A binder for this bacteriophage protein from Enterobacteriaceae faces a problem of mixed chemistry. The site is largely helical, and its methionines and other nonpolar side chains lie among histidines, lysines and acids. Covering the nonpolar groups releases water, but a polar group stripped of water needs a new partner.

Target sequence: MGLDIYIETQPKNDLNNDASRKKVAYFRKFNALFGWMERNVGEVKNCELLELTMNDICALKAHLMHMNESNCEEYLPTCEGFFFGSQEYDEGYWHDVGELKKLVEELIKNHDFHNNRLTFCAWW

The starting design is a 66-residue minibinder with two helices: QLSDAEQELPVIYEIFLDILYYQFKQAEEGGASEEEVEEAATEAIEVFDDLLQRWRKRHGRRAAAQ

Folding the sequences together gives this model.
Amino acid sequence: MGLDIYIETQPKNDLNNDASRKKVAYFRKFNALFGWMERNVGEVKNCELLELTMNDICALKAHLMHMNESNCEEYLPTCEGFFFGSQEYDEGYWHDVGELKKLVEELIKNHDFHNNRLTFCAWW
Amino acid sequence: QLSDAEQELPVIYEIFLDILYYQFKQAEEGGASEEEVEEAATEAIEVFDDLLQRWRKRHGRRAAAQ
């Protein structure tokens, strides 16, 4: 029914305990983020976790902090997919970009990448 | 006017300084040893180098080589 994106964290010493998994962020039909992950992190498989490193988050921040309405297709292009949502750089796109900026800043300041696994997971 | 590549580079430096600041601050407040502080600094440098390598790949710029 559409692209759902979950970003979650879990203590590395407790990965087999579902109760220790914590939701960090959720995006609905943010297909540009899906595409960014495939180009910059690794293959995105339906319902499968993709680990995000500090390097990945910092690279994402570098793209986000520089992009604007005139260059966004270079840094964070939309992508096509089954029920992935709009291909337009509309109000929904820029809202999601704003939330993503807040997320990456919070992660860089406060997330302990050494002891906790950070993951991206897309459902479509 | 500076190109997109030239304008992005200061952002990369700012990210490096943020990482360095926050990692050192967390280590210092946690009572980290000198070895742990040096490891945090090494990690920040490695992230910065990775950001520069991604930047070069994205813009096709060849760095002045040693």

Every structure and outcome here is a computed prediction, and none comes from an experiment. The starting design, which has no reliable pose on the target, is the first baseline. Each candidate mutates the current baseline and is compared with it.

The first candidate makes Asp4Glu and Asp18Glu in the binder's first helix, and the predicted interaction benefits greatly. A defined complex appears. Glu4 hydrogen-bonds to the target's His66 and Asn71, despite lying near the like-charged Glu74. Glu18 forms a salt bridge with the target's Lys61 and rests against its Ile108. Each mutation keeps the charge and adds a methylene, so longer reach is a plausible explanation, though neither can be credited alone. This becomes the baseline.

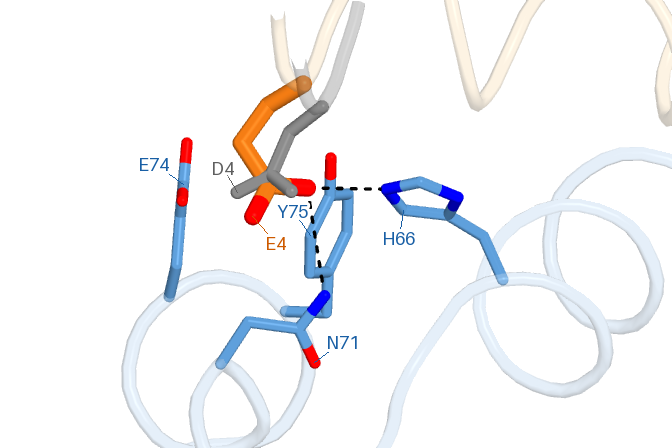
Asp4Glu near the target's His66, Asn71, Glu74 and Tyr75, with the old side chain gray, the new one orange and target residues blue. The close-ups each come from a single predicted structure, whose polar contacts are dashed; the text counts only contacts that most of the models share.

The sequence containing Leu51Asn, in the second helix, is predicted to bind far more loosely. Leu51 lies against the target's Cys58 and Ala59, and with asparagine the model no longer settles on a pose. An amide probably gives up its water here without finding good partners. The baseline keeps leucine.

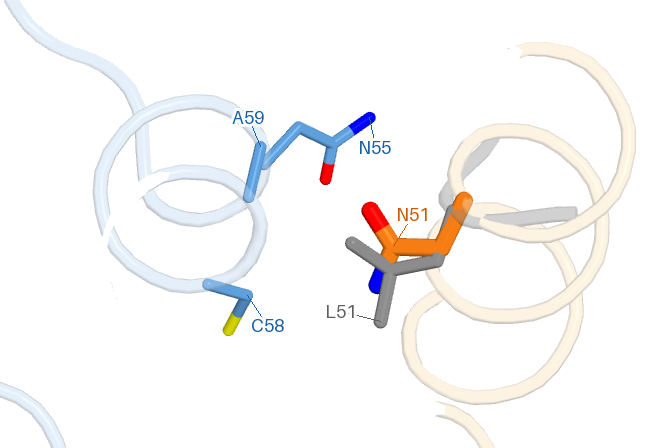
Leu51Asn, overlaid on the earlier pose, with the target's Asn55, Cys58 and Ala59.

With Glu14Leu and Glu18Ser, binding is expected to fall far below the baseline, and the placement becomes uncertain. The binder's Glu14 only grazes the target's Met65, whereas Glu18 engages Lys61 and Ile108. Serine is too short and uncharged to replace that salt bridge, which makes it the likelier culprit. Both mutations are dropped.

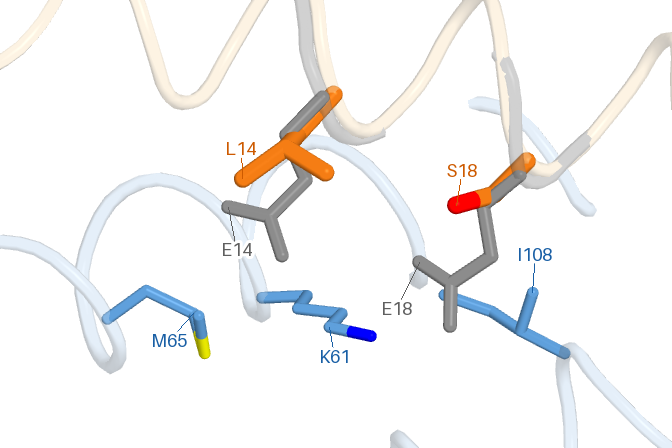
Glu18Ser and Glu14Leu, overlaid on the earlier pose, with the target's Lys61, Met65 and Ile108.

Next comes Arg58Phe in the second helix, and the modelled interaction benefits. The arginine lay against the target's Tyr75, while phenylalanine reaches both Tyr75 and His63. A flat, nonpolar ring seems well suited to these two aromatic neighbors. Elsewhere, the binder's Ile19 gains contact with the target's Ile108, and its Arg62 forms a salt bridge with Glu74. Phe58 joins the baseline.

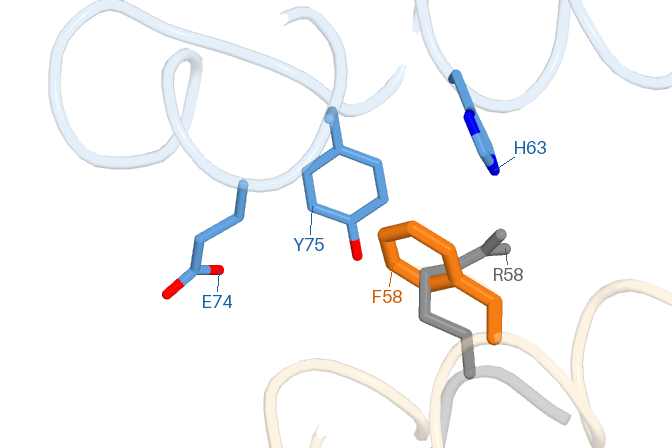
Arg58Phe with the target's His63, Glu74 and Tyr75.

The sequence containing Gln7Phe, Tyr22Leu and Arg62Lys is predicted to bind much more loosely, with no dependable pose. In the baseline, Gln7 brushes the target's His66, Tyr22 lies along its Lys109, and Arg62 pairs with its Glu74. Lysine preserves the charge, so losing the ring at 22 or adding one at 7 may matter more. None is kept.

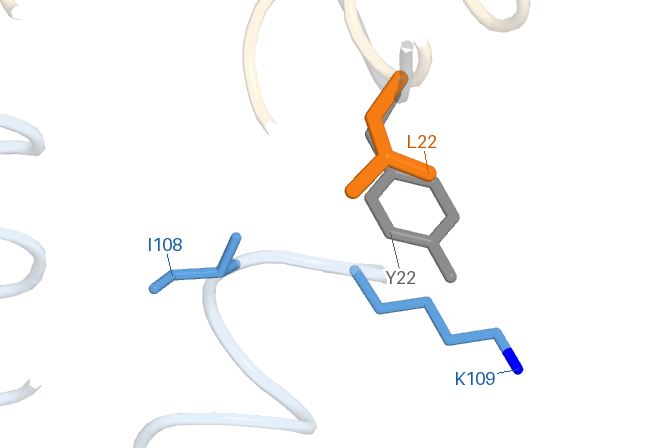
Tyr22Leu with the target's Ile108 and Lys109.

Once Val47Leu, Asp50Ser and Arg54His enter the second helix, expected binding drops sharply and the pose is lost. Val47 touches the target's Cys58, and Asp50 its Asn55. Arg54 does more: it hydrogen-bonds to the target's Asn40 backbone, forms a salt bridge with Asp56 and covers Ala59. Histidine, shorter and usually neutral, is unlikely to do all this, although the other mutations may contribute. The baseline stands.

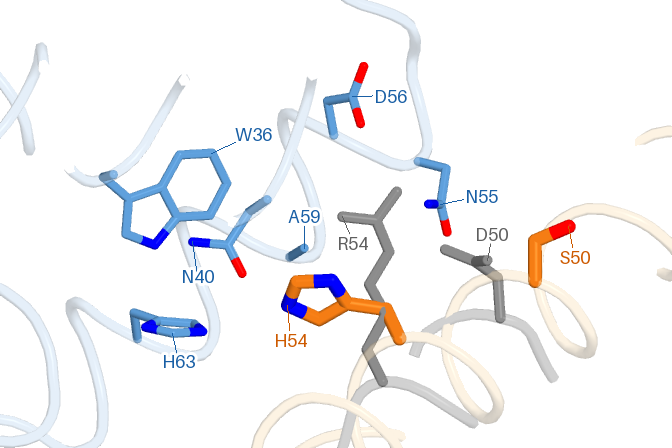
Arg54His and Asp50Ser with the target's Trp36, Asn40, Asn55, Asp56, Ala59 and His63.

A candidate combines Gln7Lys, Ile15Val and Glu28Arg, and the predicted interaction benefits. Lys7 skims the target's His66 as glutamine did, Val15 keeps the isoleucine's contacts with Cys58, Lys61 and Ala62, and position 28 has no lasting contact before or after. The binder's Glu14 settles against the target's Met65, while its Ile19 leaves Ile108 and its Glu43 leaves Met54. These shifts do not clearly explain the gain. All three mutations are carried forward.

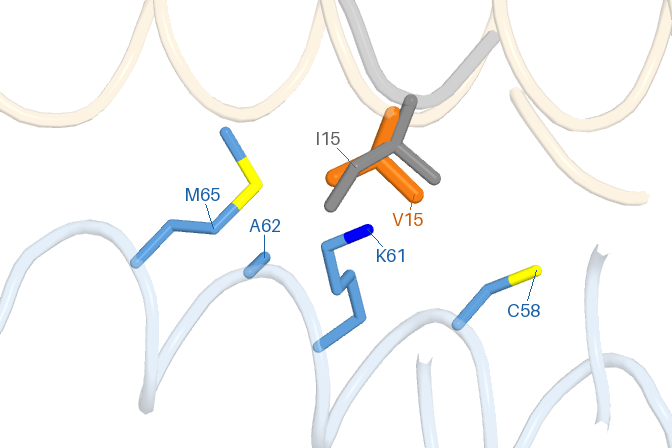
Ile15Val with the target's Cys58, Lys61, Ala62 and Met65.

The sequence containing Val11Arg is predicted to bind far more loosely. Val11, in the first helix, nestles among the target's Ala62, Met65 and His66, and the arginine variant finds no convincing position. A long, charged side chain probably cannot fit this mostly nonpolar space or stay hydrated there. Valine remains.

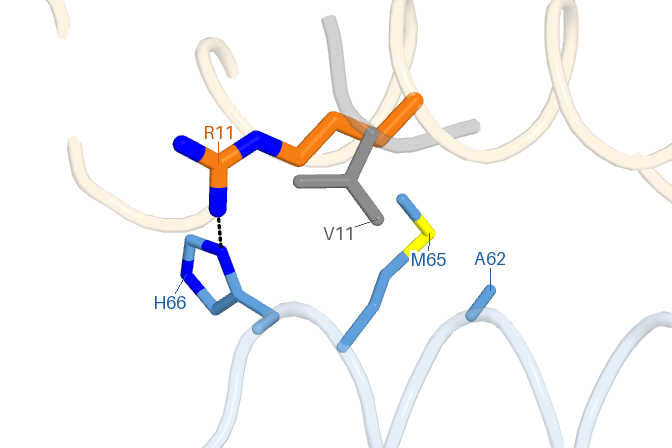
Val11Arg with the target's Ala62, Met65 and His66.

With Lys7Ala, Val15Gly and Val47Ala, binding is expected to decrease steeply, and no stable placement emerges. Lys7 has only marginal contact with the target's His66, but the two valines meet its Cys58 from different helices, Val15 also touching Lys61 and Ala62, and Val47 touching Met54. Trimming them likely leaves gaps, and glycine may also destabilize the helix. The candidate is set aside.

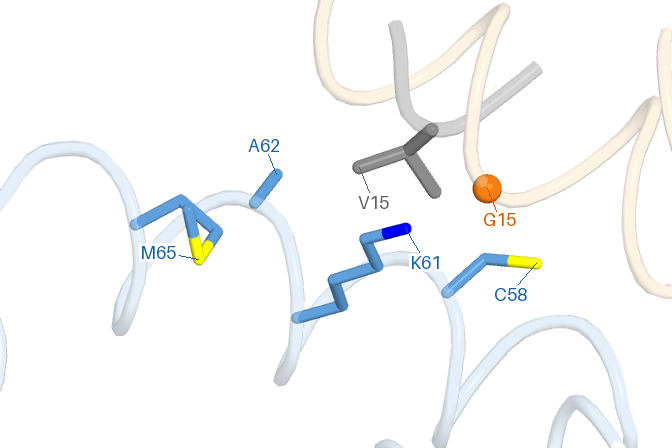
Val15Gly with the target's Cys58, Lys61, Ala62 and Met65.

Glu8His and Tyr22Val come together, and the modelled interaction suffers badly, leaving the pose unresolved. The binder's Glu8 lies against the target's His66 and Tyr75 and hydrogen-bonds to the latter. Its Tyr22 spans the target's Ile108 and Lys109, a stretch that valine is probably too small to cover. This pair alone cannot show which mutation matters, and the baseline is unchanged.

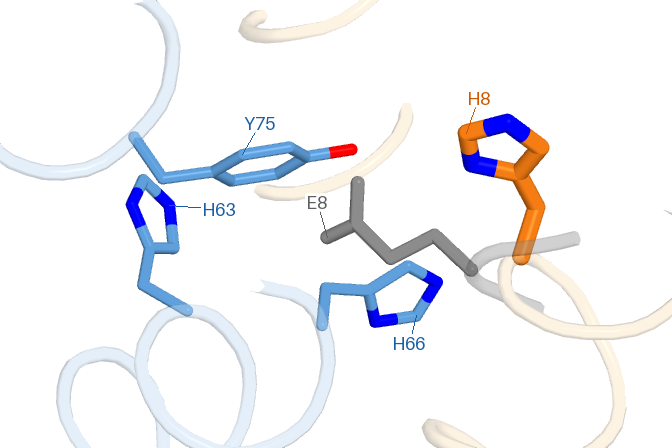
Glu8His with the target's His63, His66 and Tyr75.

The sequence containing Glu4Gln, Glu8Ile and Arg54Leu is predicted to bind much more loosely and has no trustworthy pose. Glutamine could in principle retain Glu4's hydrogen bonds to the target's His66 and Asn71. Isoleucine, however, cannot supply Glu8's bond to the target's Tyr75, nor leucine Arg54's links to Asn40 and Asp56. Lost polar pairing is a reasonable explanation, and all three are discarded.

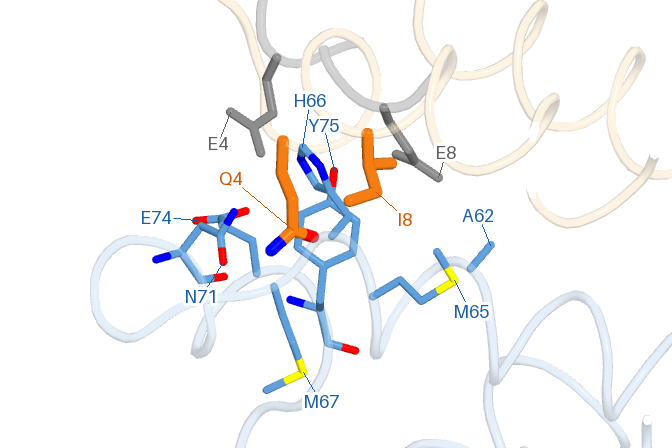
Glu4Gln and Glu8Ile, overlaid on the earlier pose, with the target's Ala62, Met65, His66, Met67, Asn71, Glu74 and Tyr75.

Once Leu20Lys, Tyr22Asn and Asp50Asn are considered, expected binding falls well below the baseline, again without a firm pose. Leu20 has no regular contact with the target, though it could support the binder's fold, and Asp50 sits against the target's Asn55. Asparagine at 22 offers the target's Ile108 and Lys109 much less nonpolar surface than tyrosine, which may be part of the cost. The baseline is retained.

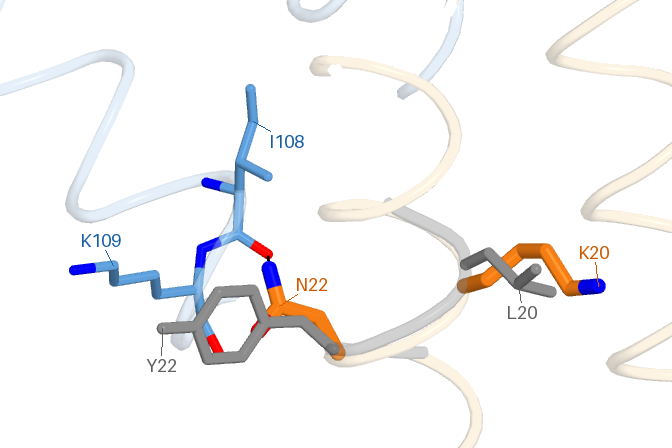
Tyr22Asn and Leu20Lys with the target's Ile108 and Lys109.

Another candidate makes Glu8His, Pro10Ile and Ile12Val in the first helix, and the predicted interaction benefits. His8 keeps contact with the target's His66 and Tyr75 but gives up the hydrogen bond. Position 10 stays clear of the target, and position 12 still only grazes its Ala62. Removing proline may steady the helix, though this is not tested separately.

Further along, the binder's Ile19 regains the target's Ile108, Val47 meets Asn55, and Gln26 trades a hydrogen bond to the Lys109 backbone for contact with Asp112. The binder's Glu14 leaves Met65. This becomes the baseline, and since histidine is tolerated here, Tyr22Val looks the likelier problem in the earlier pair.

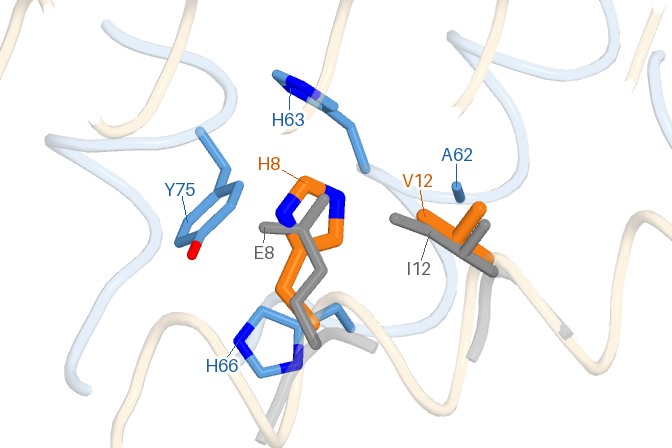
Glu8His and Ile12Val with the target's Ala62, His63, His66 and Tyr75.

The sequence containing Leu9Lys, Ile19Leu and Arg62Lys is predicted to bind about as tightly as the baseline. Position 9 remains out of contact. Leu19 keeps the target's Met54 and Cys58 but loses Ile108, and Lys62 preserves the salt bridge to the target's Glu74, suggesting that either positive residue can serve. The binder's Gln26 returns from the target's Asp112 to the Lys109 backbone. With no clear gain, nothing is adopted.

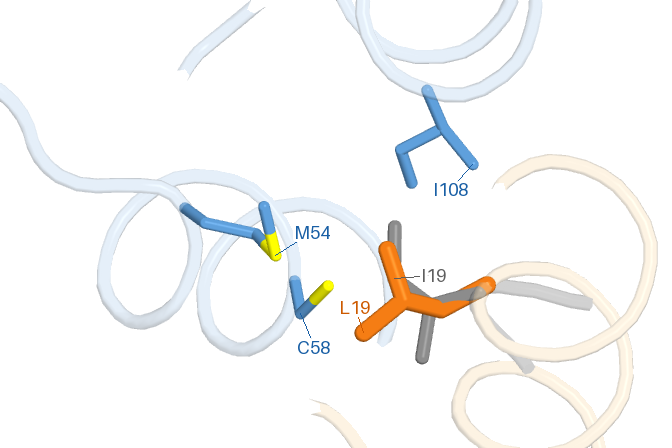
Ile19Leu with the target's Met54, Cys58 and Ile108.

With Glu43Gln, binding is expected to stay roughly level. Glu43, in the second helix, touches the target's Met54 and hydrogen-bonds to its His114, whereas glutamine makes no persistent contact. The binder's Phe58 gains the target's Glu74, and its Val47 loses Cys58. The glutamate's contacts appear dispensable, perhaps because water substitutes easily. The baseline keeps Glu43.

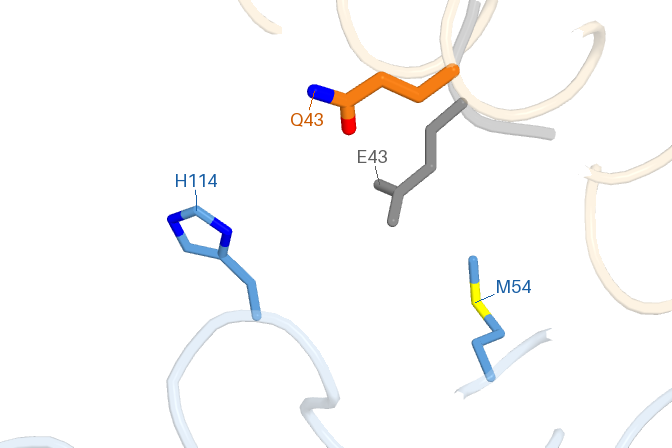
Glu43Gln with the target's Met54 and His114.

Under Tyr22Val, Trp55Val and Gly60Ala, the modelled interaction suffers. Valine hardly reaches the target's Ile108 and Lys109, which tyrosine covered. The binder's Gln26 also loses its hydrogen bond to the target's His111 backbone and its contact with Asp112, although Phe58 gains Glu74. Binder positions 55 and 60 have no sustained target contact either way. The smaller side chain at 22 is a likely cause, but losing tryptophan could also disturb the fold. These mutations are left behind.

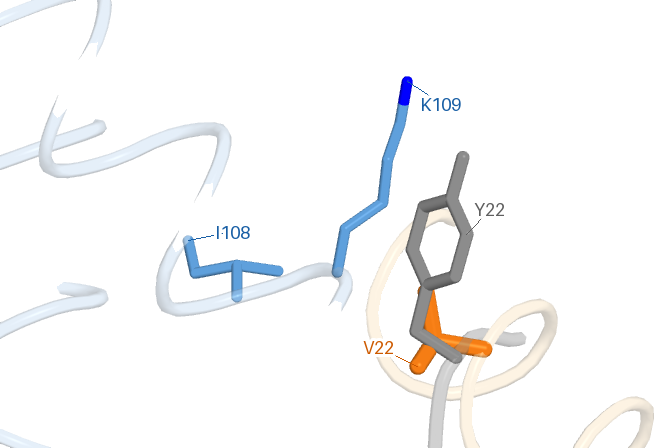
Tyr22Val with the target's Ile108 and Lys109.

The sequence containing Glu4Lys, Val47Thr and Leu51Gly is predicted to bind far more loosely. Lys4 gains a salt bridge with the target's Glu74 but forfeits the glutamate's hydrogen bonds to His66, Asn71 and Tyr75. Thr47 touches the target's Met54 and Asn55 instead of Asn55 and Cys58, and Gly51 abandons Cys58 and Ala59, merely brushing Asn55.

The binder's His8 moves from the target's His66 and Tyr75 to His63, its Gln23 leaves Met54, and its Glu18 nears the like-charged Glu105. Even with Gln26 bonding to the Lys109 backbone again, the new charge pair apparently cannot offset the lost packing and hydrogen bonds. The baseline holds.

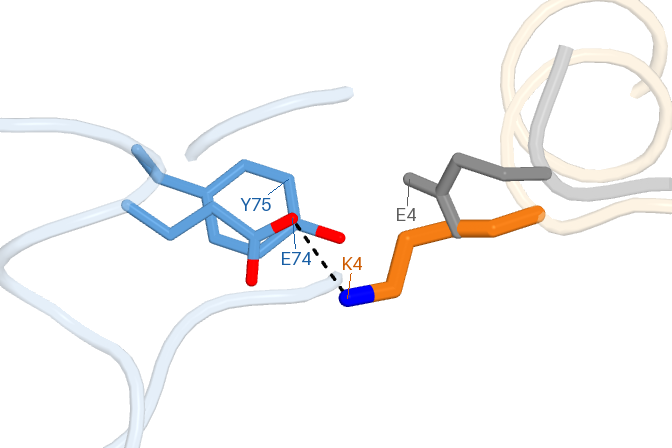
Glu4Lys, with the old binder overlaid on the new pose, beside the target's Glu74 and Tyr75.

The best design overall carries Asp4Glu, Gln7Lys, Glu8His, Pro10Ile, Ile12Val, Ile15Val, Asp18Glu, Glu28Arg and Arg58Phe. It has a confidently modelled interface and is predicted to bind far better than the start.

Its sequence: QLSEAEKHLIVVYEVFLEILYYQFKQAREGGASEEEVEEAATEAIEVFDDLLQRWRKFHGRRAAAQ

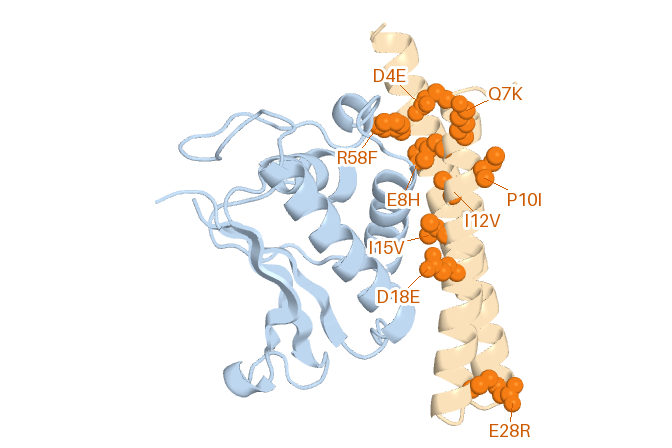
The whole final complex, with the target pale blue, the binder pale orange and side chains that differ from the start as orange spheres.

For this target, the predictions favor a nonpolar center. The binder's Val11, Val15, Ile19, Val47 and Leu51 cover the target helix from Met54 to His66, with the clearest evidence at 11 and 51, where arginine and asparagine respectively are each enough to lose the pose. Rings are favored on either side: the binder's Phe58 against the target's His63 and Tyr75, and its Tyr22 against Ile108 and Lys109, though the case for tyrosine rests on combined mutations.

Around this center, the predictions favor long polar side chains with specific partners. These are glutamate at binder position 4 for the target's His66, Asn71 and Tyr75, glutamate at 18 for Lys61, arginine at 54 for Asp56 and the Asn40 backbone, and arginine or lysine at 62 for Glu74. Binder position 8 accepts glutamate or histidine, and 43 accepts glutamate or glutamine. The changes they disfavor put charges or amides into the nonpolar center, cut its side chains down to alanine or glycine, shrink Tyr22, or give up established hydrogen bonds and packing for a single new salt bridge.